The target was a PepSY domain-containing protein from Alphaproteobacteria.

Target sequence: MKRLLSLAAALTLTACSPATEPPAQPTQKPPESPPAAVDLPEGVRAAAIAAIPGLTIAEFERKEREGRVYYDVEGTRPDGSEVELDLLQEGEAYKVVEIQRDIDWTTAPDLVRATVKGLTPVRVIESTQTDASVIYELFAAGKPEKPSLEVRWKDGKADVLKEEWPH

Starting minibinder sequence: RDRYLRGPRRLYERLRRKLGERRLAEFLARLLARHPREAAQVARLYAGADEEYYSSGIINFFKTRGHRAEIAAALE

Predicted starting complex, target first:
């Protein structure tokens, strides 16, 4: 395995500039659908749990882009699988705009897998959109920086996208 | 440009702060040794990547493939 220590000096404690001291809370986990962080706005927590019943929230990040506030919420479903939700703040409401998870390629719909030729992906991201379409982002060996192929699943149909999914 | 590894990169940085560089490298090596299927997938995807990027990839694969408890234990 490669030596992991050779790069340590370059990142000498980027962690030394946290925006805030970590909250002075014990590292206790509530037993049910608890939020992991006390600072998560209740509206965000409620919207995330409404979208994914039984979600256990592990962490979140607040982001601002072009005057809009987003919350990136990471957690686990009751079956233990990892999930990430992106929520947009709209006034006092919060709207889930994307749900993402890494999946095993074999769990993608048969028609999605059948559409893909010449690529055996080594990482697959399932990205559920606000219109209920699902984008499957497929990563090829040696190309971790962006998907090599994206497939849109909507209304029982799978289509290979000709251009990169917009962001 | 780590759009697809933001959470794992944050977790990597917390692990690095908690353990220091040497113990983090030892921890990651033990994860890979215990889970050869995930280790092979990481090696295939991140071939040629720098060590920070590769280490974040290890964390992502182990976190999302049912090994979160091992990572969480290291952050206690």
């Amino acid at each position: 395995m490669k030596r992991l220590l050779s790069l340590a000096a370059a990142l000498t404690l980027t962690a030394c500039s946290p925006a805030t001291e970590p909250p002075a809370q014990p590292t206790q986990k509530p037993p049910e659908s608890p939020p992991a962080a006390v600072d998560l706005p209740e509206g965000v927590r409620a919207a995330a749990i409404a979208a994914i019943p039984g979600l256990t929230i592990a962490e979140f990040e607040r982001k601002e882009r072009e005057g809009r506030v987003y919350y990136d919420v990471e957690g686990t479903r009751p079956d233990g699988s990892e999930v990430e939700l992106d929520l947009l703040q709209e006034g006092e409401a919060y709207k889930v705009v994307e749900i993402q998870r890494d999946i095993d390629w074999t769990t993608a719909p048969d028609l999605v897998r059948a559409t893909v030729k010449g690529l055996t992906p080594v990482r697959v991201i399932e990205s559920t959109q606000t219109d209920a379409s699902v984008i499957y982002e497929l990563f090829a060996a040696g190309k971790p920086e962006k998907p090599s192929l994206e497939v849109r699943w909507k209304d029982g149909k799978a289509d290979v996208l000709k251009e990169e999914w917009p962001h | 440009r780590d759009r697809y590894l933001r959470g794992p990169r944050r977790l990597y940085e917390r692990l690095r702060r908690k353990l220091g560089e040497r113990r983090l490298a030892e921890f990651l090596a033990r994860l890979l040794a215990r889970h050869p299927r995930e280790a092979a997938q990481v090696a295939r995807l991140y071939a040629g990547a720098d060590e920070e990027y590769y280490s974040s990839g290890i964390i992502n694969f182990f976190k999302t493939r049912g090994h979160r408890a091992e990572i969480a234990a290291a952050l206690e």

All structures and changes in binding described here were predicted by computation, not measured.

The first step was R16V, in helix 1 of the binder, where R16 had no stable contact with the target. The prediction flagged R16V as a possible affinity loss, and the starting design remained the running best. Valine made no stable contact either, although the binder shifted and its R3 gained a hydrogen bond to target Q100. The contacts did not explain the loss, but valine's branched side chain may have suited the helix poorly.

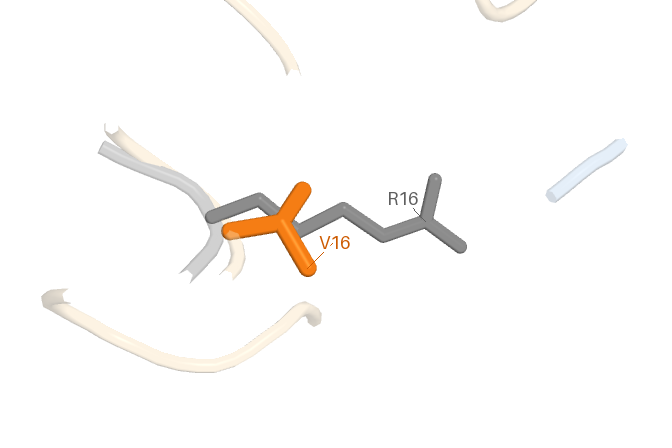
R16V, with the old side chain in gray and the new one in orange; target residues, blue in close-ups, were too distant to be drawn. Dashes in these pictures mark polar contacts in a single prediction; the text goes by what most predictions agree on, which may be fewer bonds.

K63A shortened a lysine in binder helix 4 that formed salt bridges with target E74 and E82 and lay against E82. The K63A variant showed improved predicted binding and became the running best. Alanine only grazed E82, but the binder settled differently, and its R65 now reached target D102, the backbone of I103 and D104. Those gains may have outweighed the loss of the lysine's bridges and of the links from binder Y4 to target R123 and from binder R6 to target E84.

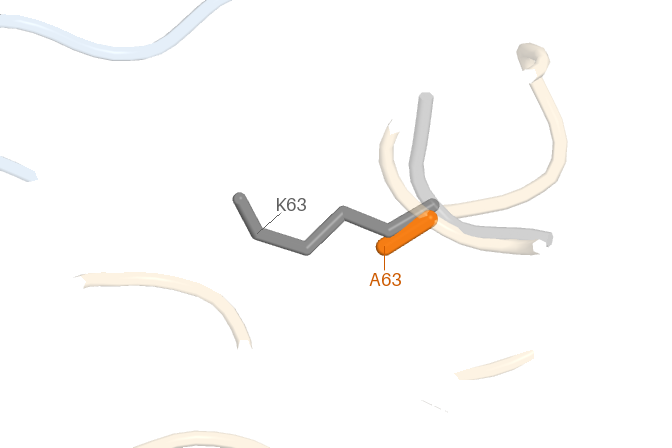
K63A, with the old binder laid onto the new pose and no target residue near enough to draw.

Next came G66H, at a binder loop glycine that brushed target G80 and E82. Per the model, G66H probably impaired recognition of the target severely, and it was dropped. Histidine hydrogen-bonded to target D79 and rested on S81, but the pose moved. Binder R14 and R68 lost their salt bridges to target E59 and E74, respectively, and binder R65 lost its packing against target D102. The loop probably depended on glycine's small size or backbone freedom to keep the surrounding residues in place.

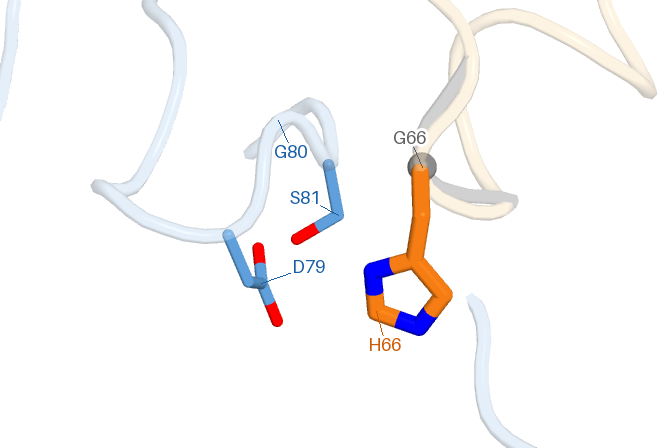
G66H beside target D79, G80 and S81, with the old binder laid onto the new pose.

Y46W enlarged an aromatic residue of binder helix 3 that rested against target P144. In terms of predicted binding, Y46W made the binder far inferior to the running best. Tryptophan still lay against P144, though the pose shifted, so the contacts alone did not account for the drop. Aromatic rings generally pair well with proline, but the larger ring system may have fitted here only by displacing the binder.

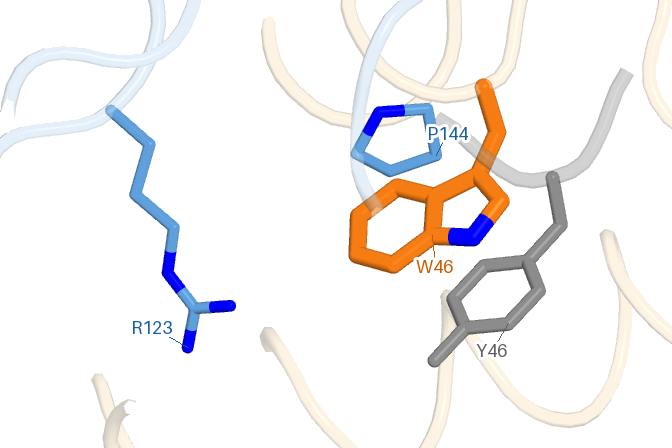
Y46W with target R123 and P144.

Y54M replaced a tyrosine in binder helix 4 that had no persistent target partner. Y54M was a predicted loss for binding and was not kept. Methionine found no partner either. As the binder moved, its G7 and L45 lost backbone hydrogen bonds to target E74 and K143, respectively, and its F61 came away from target R123. The tyrosine may have supported the arrangement that presented these other residues to the target.

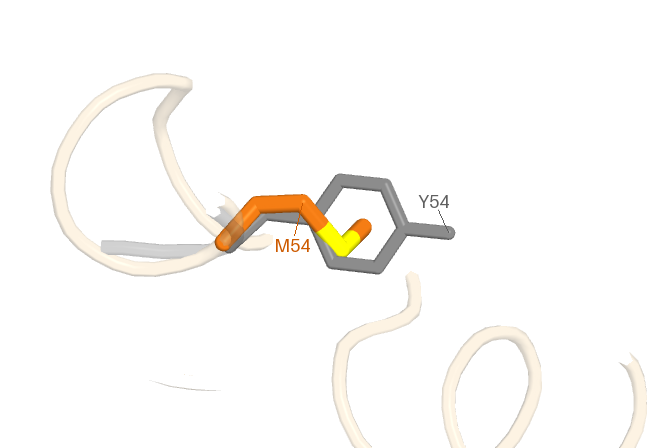
Y54M, with the old binder overlaid on the new pose and no target residue within drawing range.

The next step, R65A, concerned an arginine in binder helix 4 that packed against target D102, formed salt bridges with D102 and D104, and hydrogen-bonded to the backbone of I103. R65A weakened computed binding, so the arginine stayed. Alanine held none of these contacts, while binder R6 traded a salt bridge with target D72 for one with E84. This acidic stretch of the target appeared to favor a long, positive side chain that could reach carboxylates and backbone together.

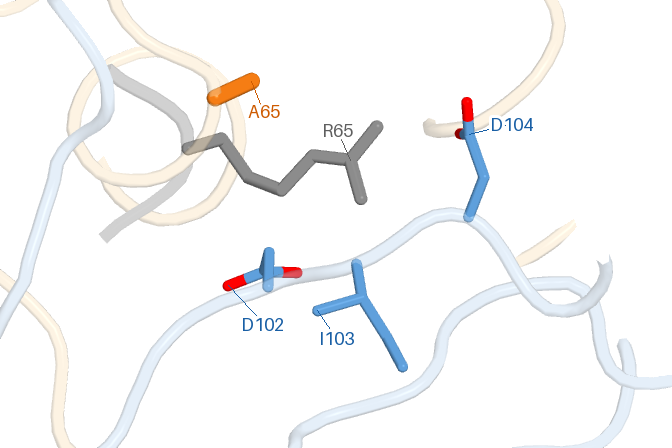
R65A with target D102, I103 and D104.

R3E+R6N+R68P changed three binder arginines at once. R3, in a loop, had paired with target E137. R6, in helix 1, had paired with target D72 while sitting near the like charge of target K63. R68, in helix 5, had formed salt bridges with target E59, E74 and E82. The combination was flagged for a possible large loss of predicted affinity and was set aside. Binder E3 only skimmed target K63, E84 and Q100, N6 had no lasting contact, and P68 scarcely reached target E82. Binder G7, R14 and R65 also lost polar contacts. Removing positive charge opposite an acidic surface was a likely cause, and proline may have disturbed its helix, but the step could not apportion the blame.

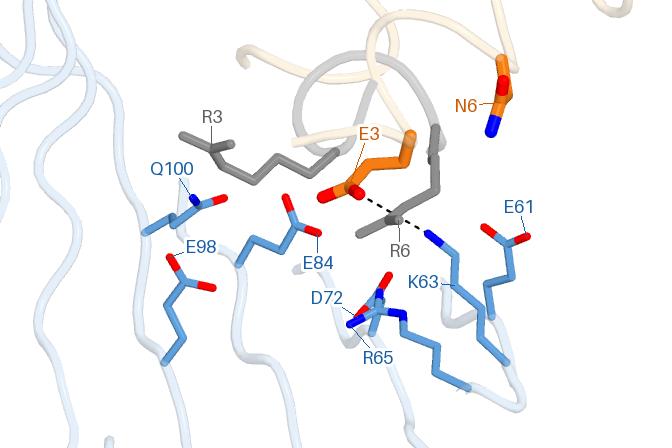
R3E and R6N with target E61, K63, R65, D72, E84, E98 and Q100.

R22D reversed a charge in binder helix 2, at a position with no regular target contact. The R22D variant showed reduced binding in the prediction, leaving the running best unchanged. Aspartate likewise made no regular contact, and in the shifted pose binder R68 no longer packed against target E82. The cause was unclear, though aspartate's low preference for helices or its added negative charge could have contributed.

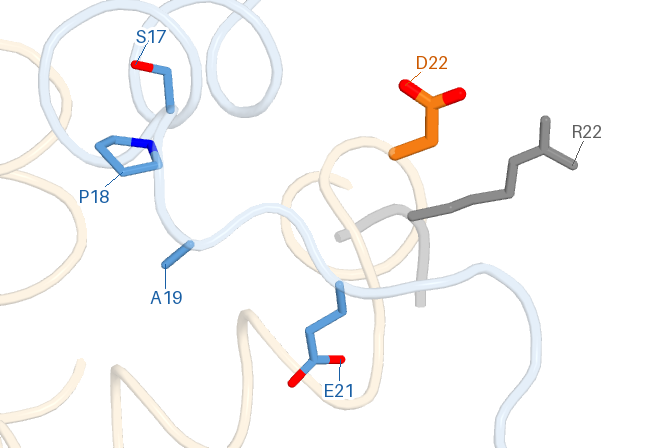
R22D with target S17, P18, A19 and E21.

R44A trimmed an arginine in binder helix 3 that lay against target V122 and shared a backbone-to-backbone hydrogen bond with target G142. Per the model, R44A probably enhanced recognition of the target, and it joined K63A in the running best. Alanine gave up the V122 packing but kept the G142 bond, which needed no side chain, and binder R3 gained a backbone hydrogen bond to target Q100. Removing a bulky, positive group may have let the binder sit more comfortably against this target loop.

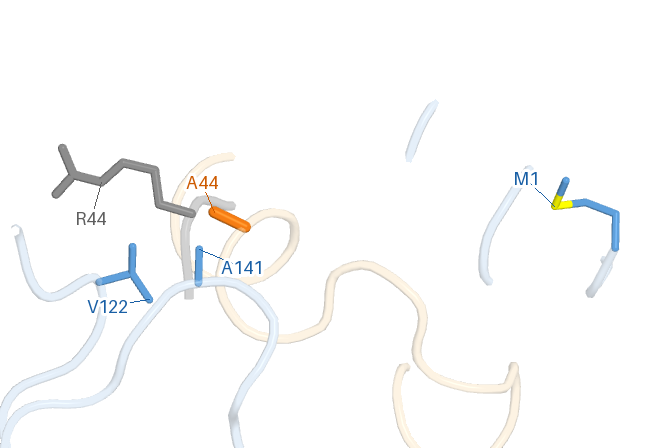
R44A with target M1, V122 and A141.

I58R put a charge into binder helix 4, where isoleucine had made no sustained target contact. In terms of modelled binding, I58R presumably left the binder inferior to the running best. Arginine did not engage the target either. Binder R68 gained a salt bridge to target E59, but binder R3 lost its backbone bond to target Q100, and binder L5 left target Q100 and R101. The isoleucine may have served the binder's own hydrophobic packing, a role that arginine would fill poorly.

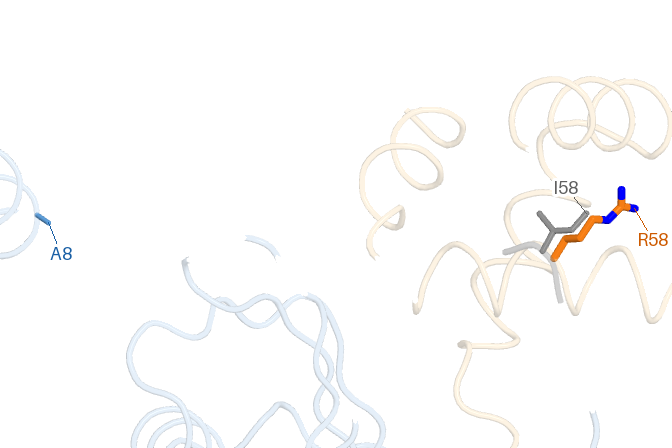
I58R with target A8.

R68Q neutralized the binder's helix 5 arginine, which at this point packed against target A58 and E82 and formed salt bridges with E74 and E82. R68Q was a large loss for predicted binding and was discarded. Glutamine rested only on target G80, and binder R3 and L5 again lost their contacts around target Q100. Glutamine is polar but cannot form a salt bridge, which suggested that this cluster of glutamates needed a positive partner. That reading also fitted the earlier variant containing R68P.

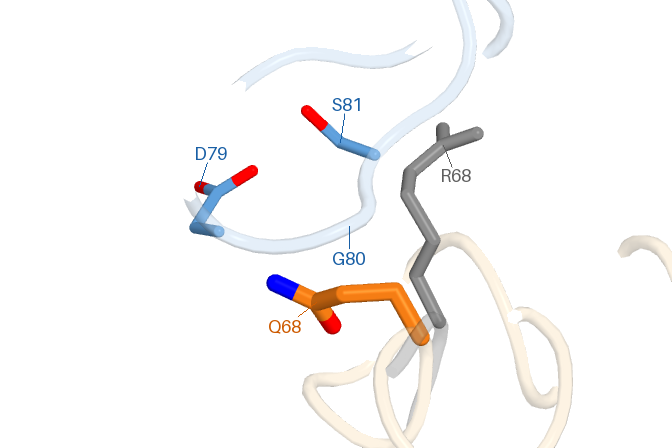
R68Q near target D79, G80 and S81, with the old binder laid onto the new pose.

Q41R+S55R+T64S followed. Binder Q41, in helix 3, had lightly touched target V122. In helix 4, S55 had no stable partner, while T64 hydrogen-bonded to target D102 and R123. The combination had essentially no effect on predicted binding and was not carried forward. Binder R41 formed a salt bridge with target D104, R55 stayed unengaged, and S64 kept the threonine's hydrogen bonds while packing against target D102. Binder R65 also gained a bond to the D102 backbone. Serine plausibly stood in for threonine through its hydroxyl, while the added contacts were either worth little or offset by other costs.

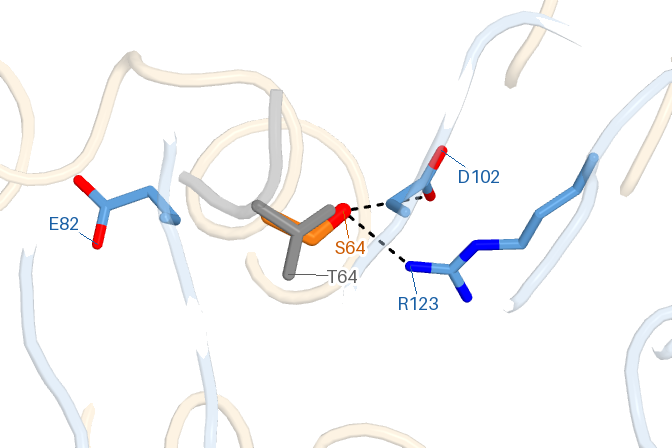
T64S with target E82, D102 and R123.

A25D+A63K+T64R altered binder helices 2 and 4. A25 had made glancing contact with target L7, as had A63 with target E82, and T64 had hydrogen-bonded to target D102 and R123. The prediction flagged a possible affinity gain, and all three mutations entered the running best alongside R44A. Binder D25 packed against target R3 and formed a salt bridge with it, and the restored K63 paired with target E74. Binder R64 bridged to target E84 and D102 and hydrogen-bonded to Q100, despite lying near the positive target R123. Binder R68 gained a bridge to target E59, while binder R3 and L5 lost contacts around target Q100. Better charge matching probably drove the gain, though no single mutation could be credited. Since removing K63 had helped earlier, the lysine may have suited its new surroundings or simply been carried by the other mutations.

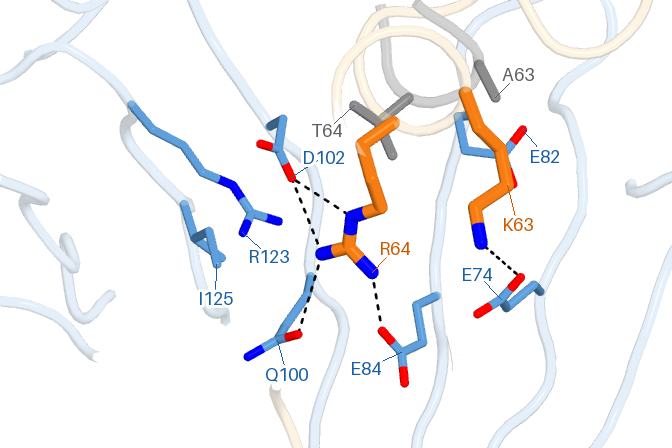
T64R and A63K with target E74, E82, E84, Q100, D102, R123 and I125.

Y53E exchanged a tyrosine in binder helix 4, which leaned on target P144, for an acidic residue. The Y53E variant showed roughly unchanged computed binding and was not adopted. Glutamate lost the proline contact and sat near the like charge of target E145, while binder D25 gained packing against target L4 in the adjusted pose. Either the tyrosine had contributed little, or the adjustment compensated for its removal.

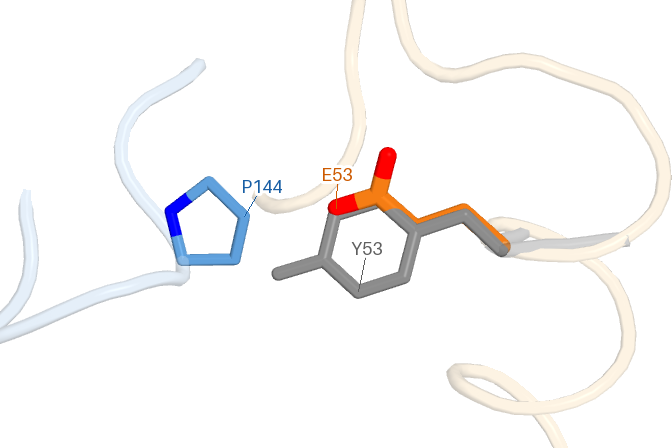
Y53E beside target P144, with the old binder overlaid on the new pose.

R10E+R30H+A44V spanned binder helices 1, 2 and 3. R10 had formed a salt bridge with target E59 and a hydrogen bond to the backbone of F60, R30 had no lasting contact, and A44 held the backbone bond to target G142. Per the model, the combination probably impaired recognition of the target greatly, and the running best stood. The variant could not be placed reliably on the target, so its contacts could not be read. Repulsion between binder E10 and target E59 was a plausible cause, but the other mutations could not be cleared.

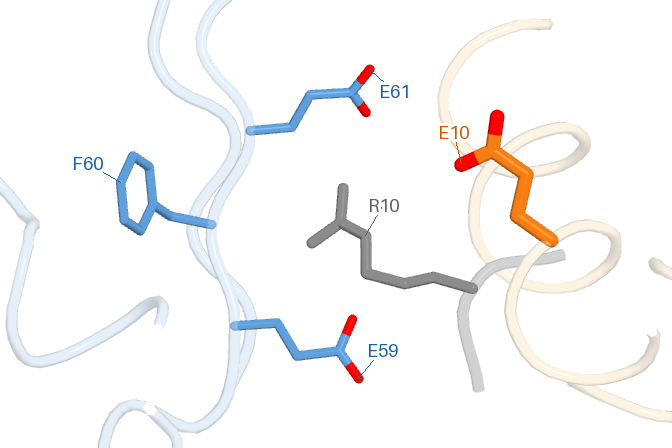
R10E near target E59, F60 and E61, with the variant laid onto the earlier design's pose.

A44E changed that same helix 3 alanine alone, with its backbone bond to target G142. In terms of predicted binding, A44E left the binder about on par with the running best, and alanine was retained. Glutamate kept the G142 bond and added packing against target V122 and A141. Meanwhile binder L45 lost touch with target F139, and binder R65 moved its packing from target D102 to I103. As with arginine, side-chain contact with V122 seemed to bring no net benefit.

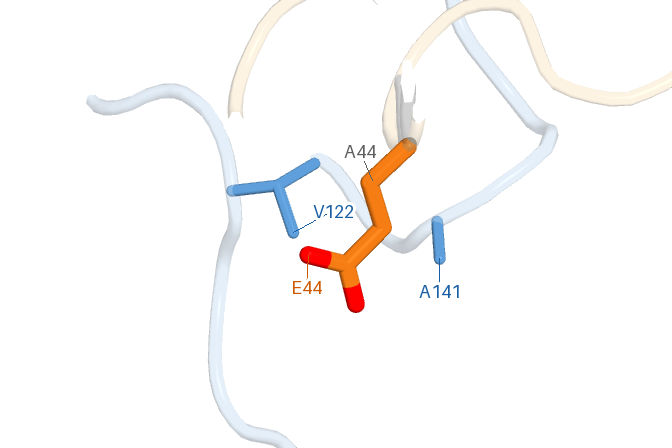
A44E with target V122 and A141, the old binder laid onto the new pose.

The best design overall carried A25D+R44A+T64R, with position 63 back at its starting lysine. Its predicted binding was far better than that of the starting design, and its interface was modelled with confidence.

Final sequence: RDRYLRGPRRLYERLRRKLGERRLDEFLARLLARHPREAAQVAALYAGADEEYYSSGIINFFKRRGHRAEIAAALE

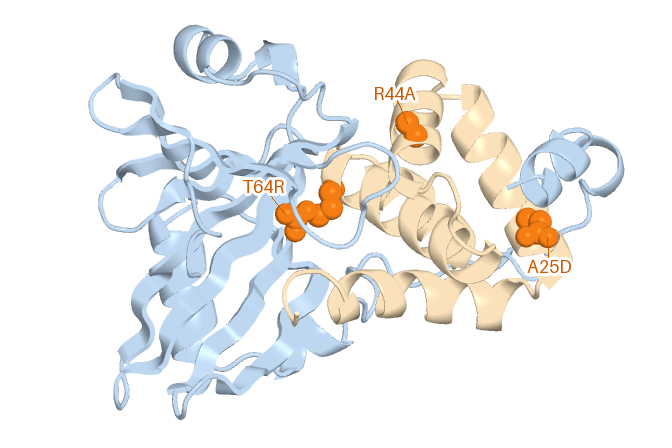
The final complex, with the target in pale blue, the binder in pale orange and the side chains that differed from the start as orange spheres.

Above all, the predictions favored long, positive binder side chains facing the target's acidic strands and the adjoining loop. The clearest cases were binder R68, opposite target E59, E74 and E82, and binder R65, opposite target D102 and D104. Support came only from combined mutations for binder R64 at target E84 and D102, binder R3 at target E98 and E137, and binder R6 and R10 at target E61 and E59. The same held for the acidic binder D25, paired with target R3. Lysine at binder position 63 remained of uncertain value.

Around target F139 to P147, the favored design relied on hydrophobic packing and backbone bonds. Binder Y4 lay against target F139, E145 and P147, and binder L45 against target V122, R123, F139 and P144, although neither was varied. The predictions preferred tyrosine to tryptophan at binder position 46 and alanine or glutamate to arginine at 44, and tolerated glutamate at 53. They also favored keeping binder G66 and Y54, the latter resting on target M1 and L4 in the final complex. What they disfavored was stripping positive charge from the binder's main contacts with the acidic surface, and treating residues as free to change because they lacked a target contact: the mutations at binder R16, R22 and I58 each shifted the pose and lowered predicted binding.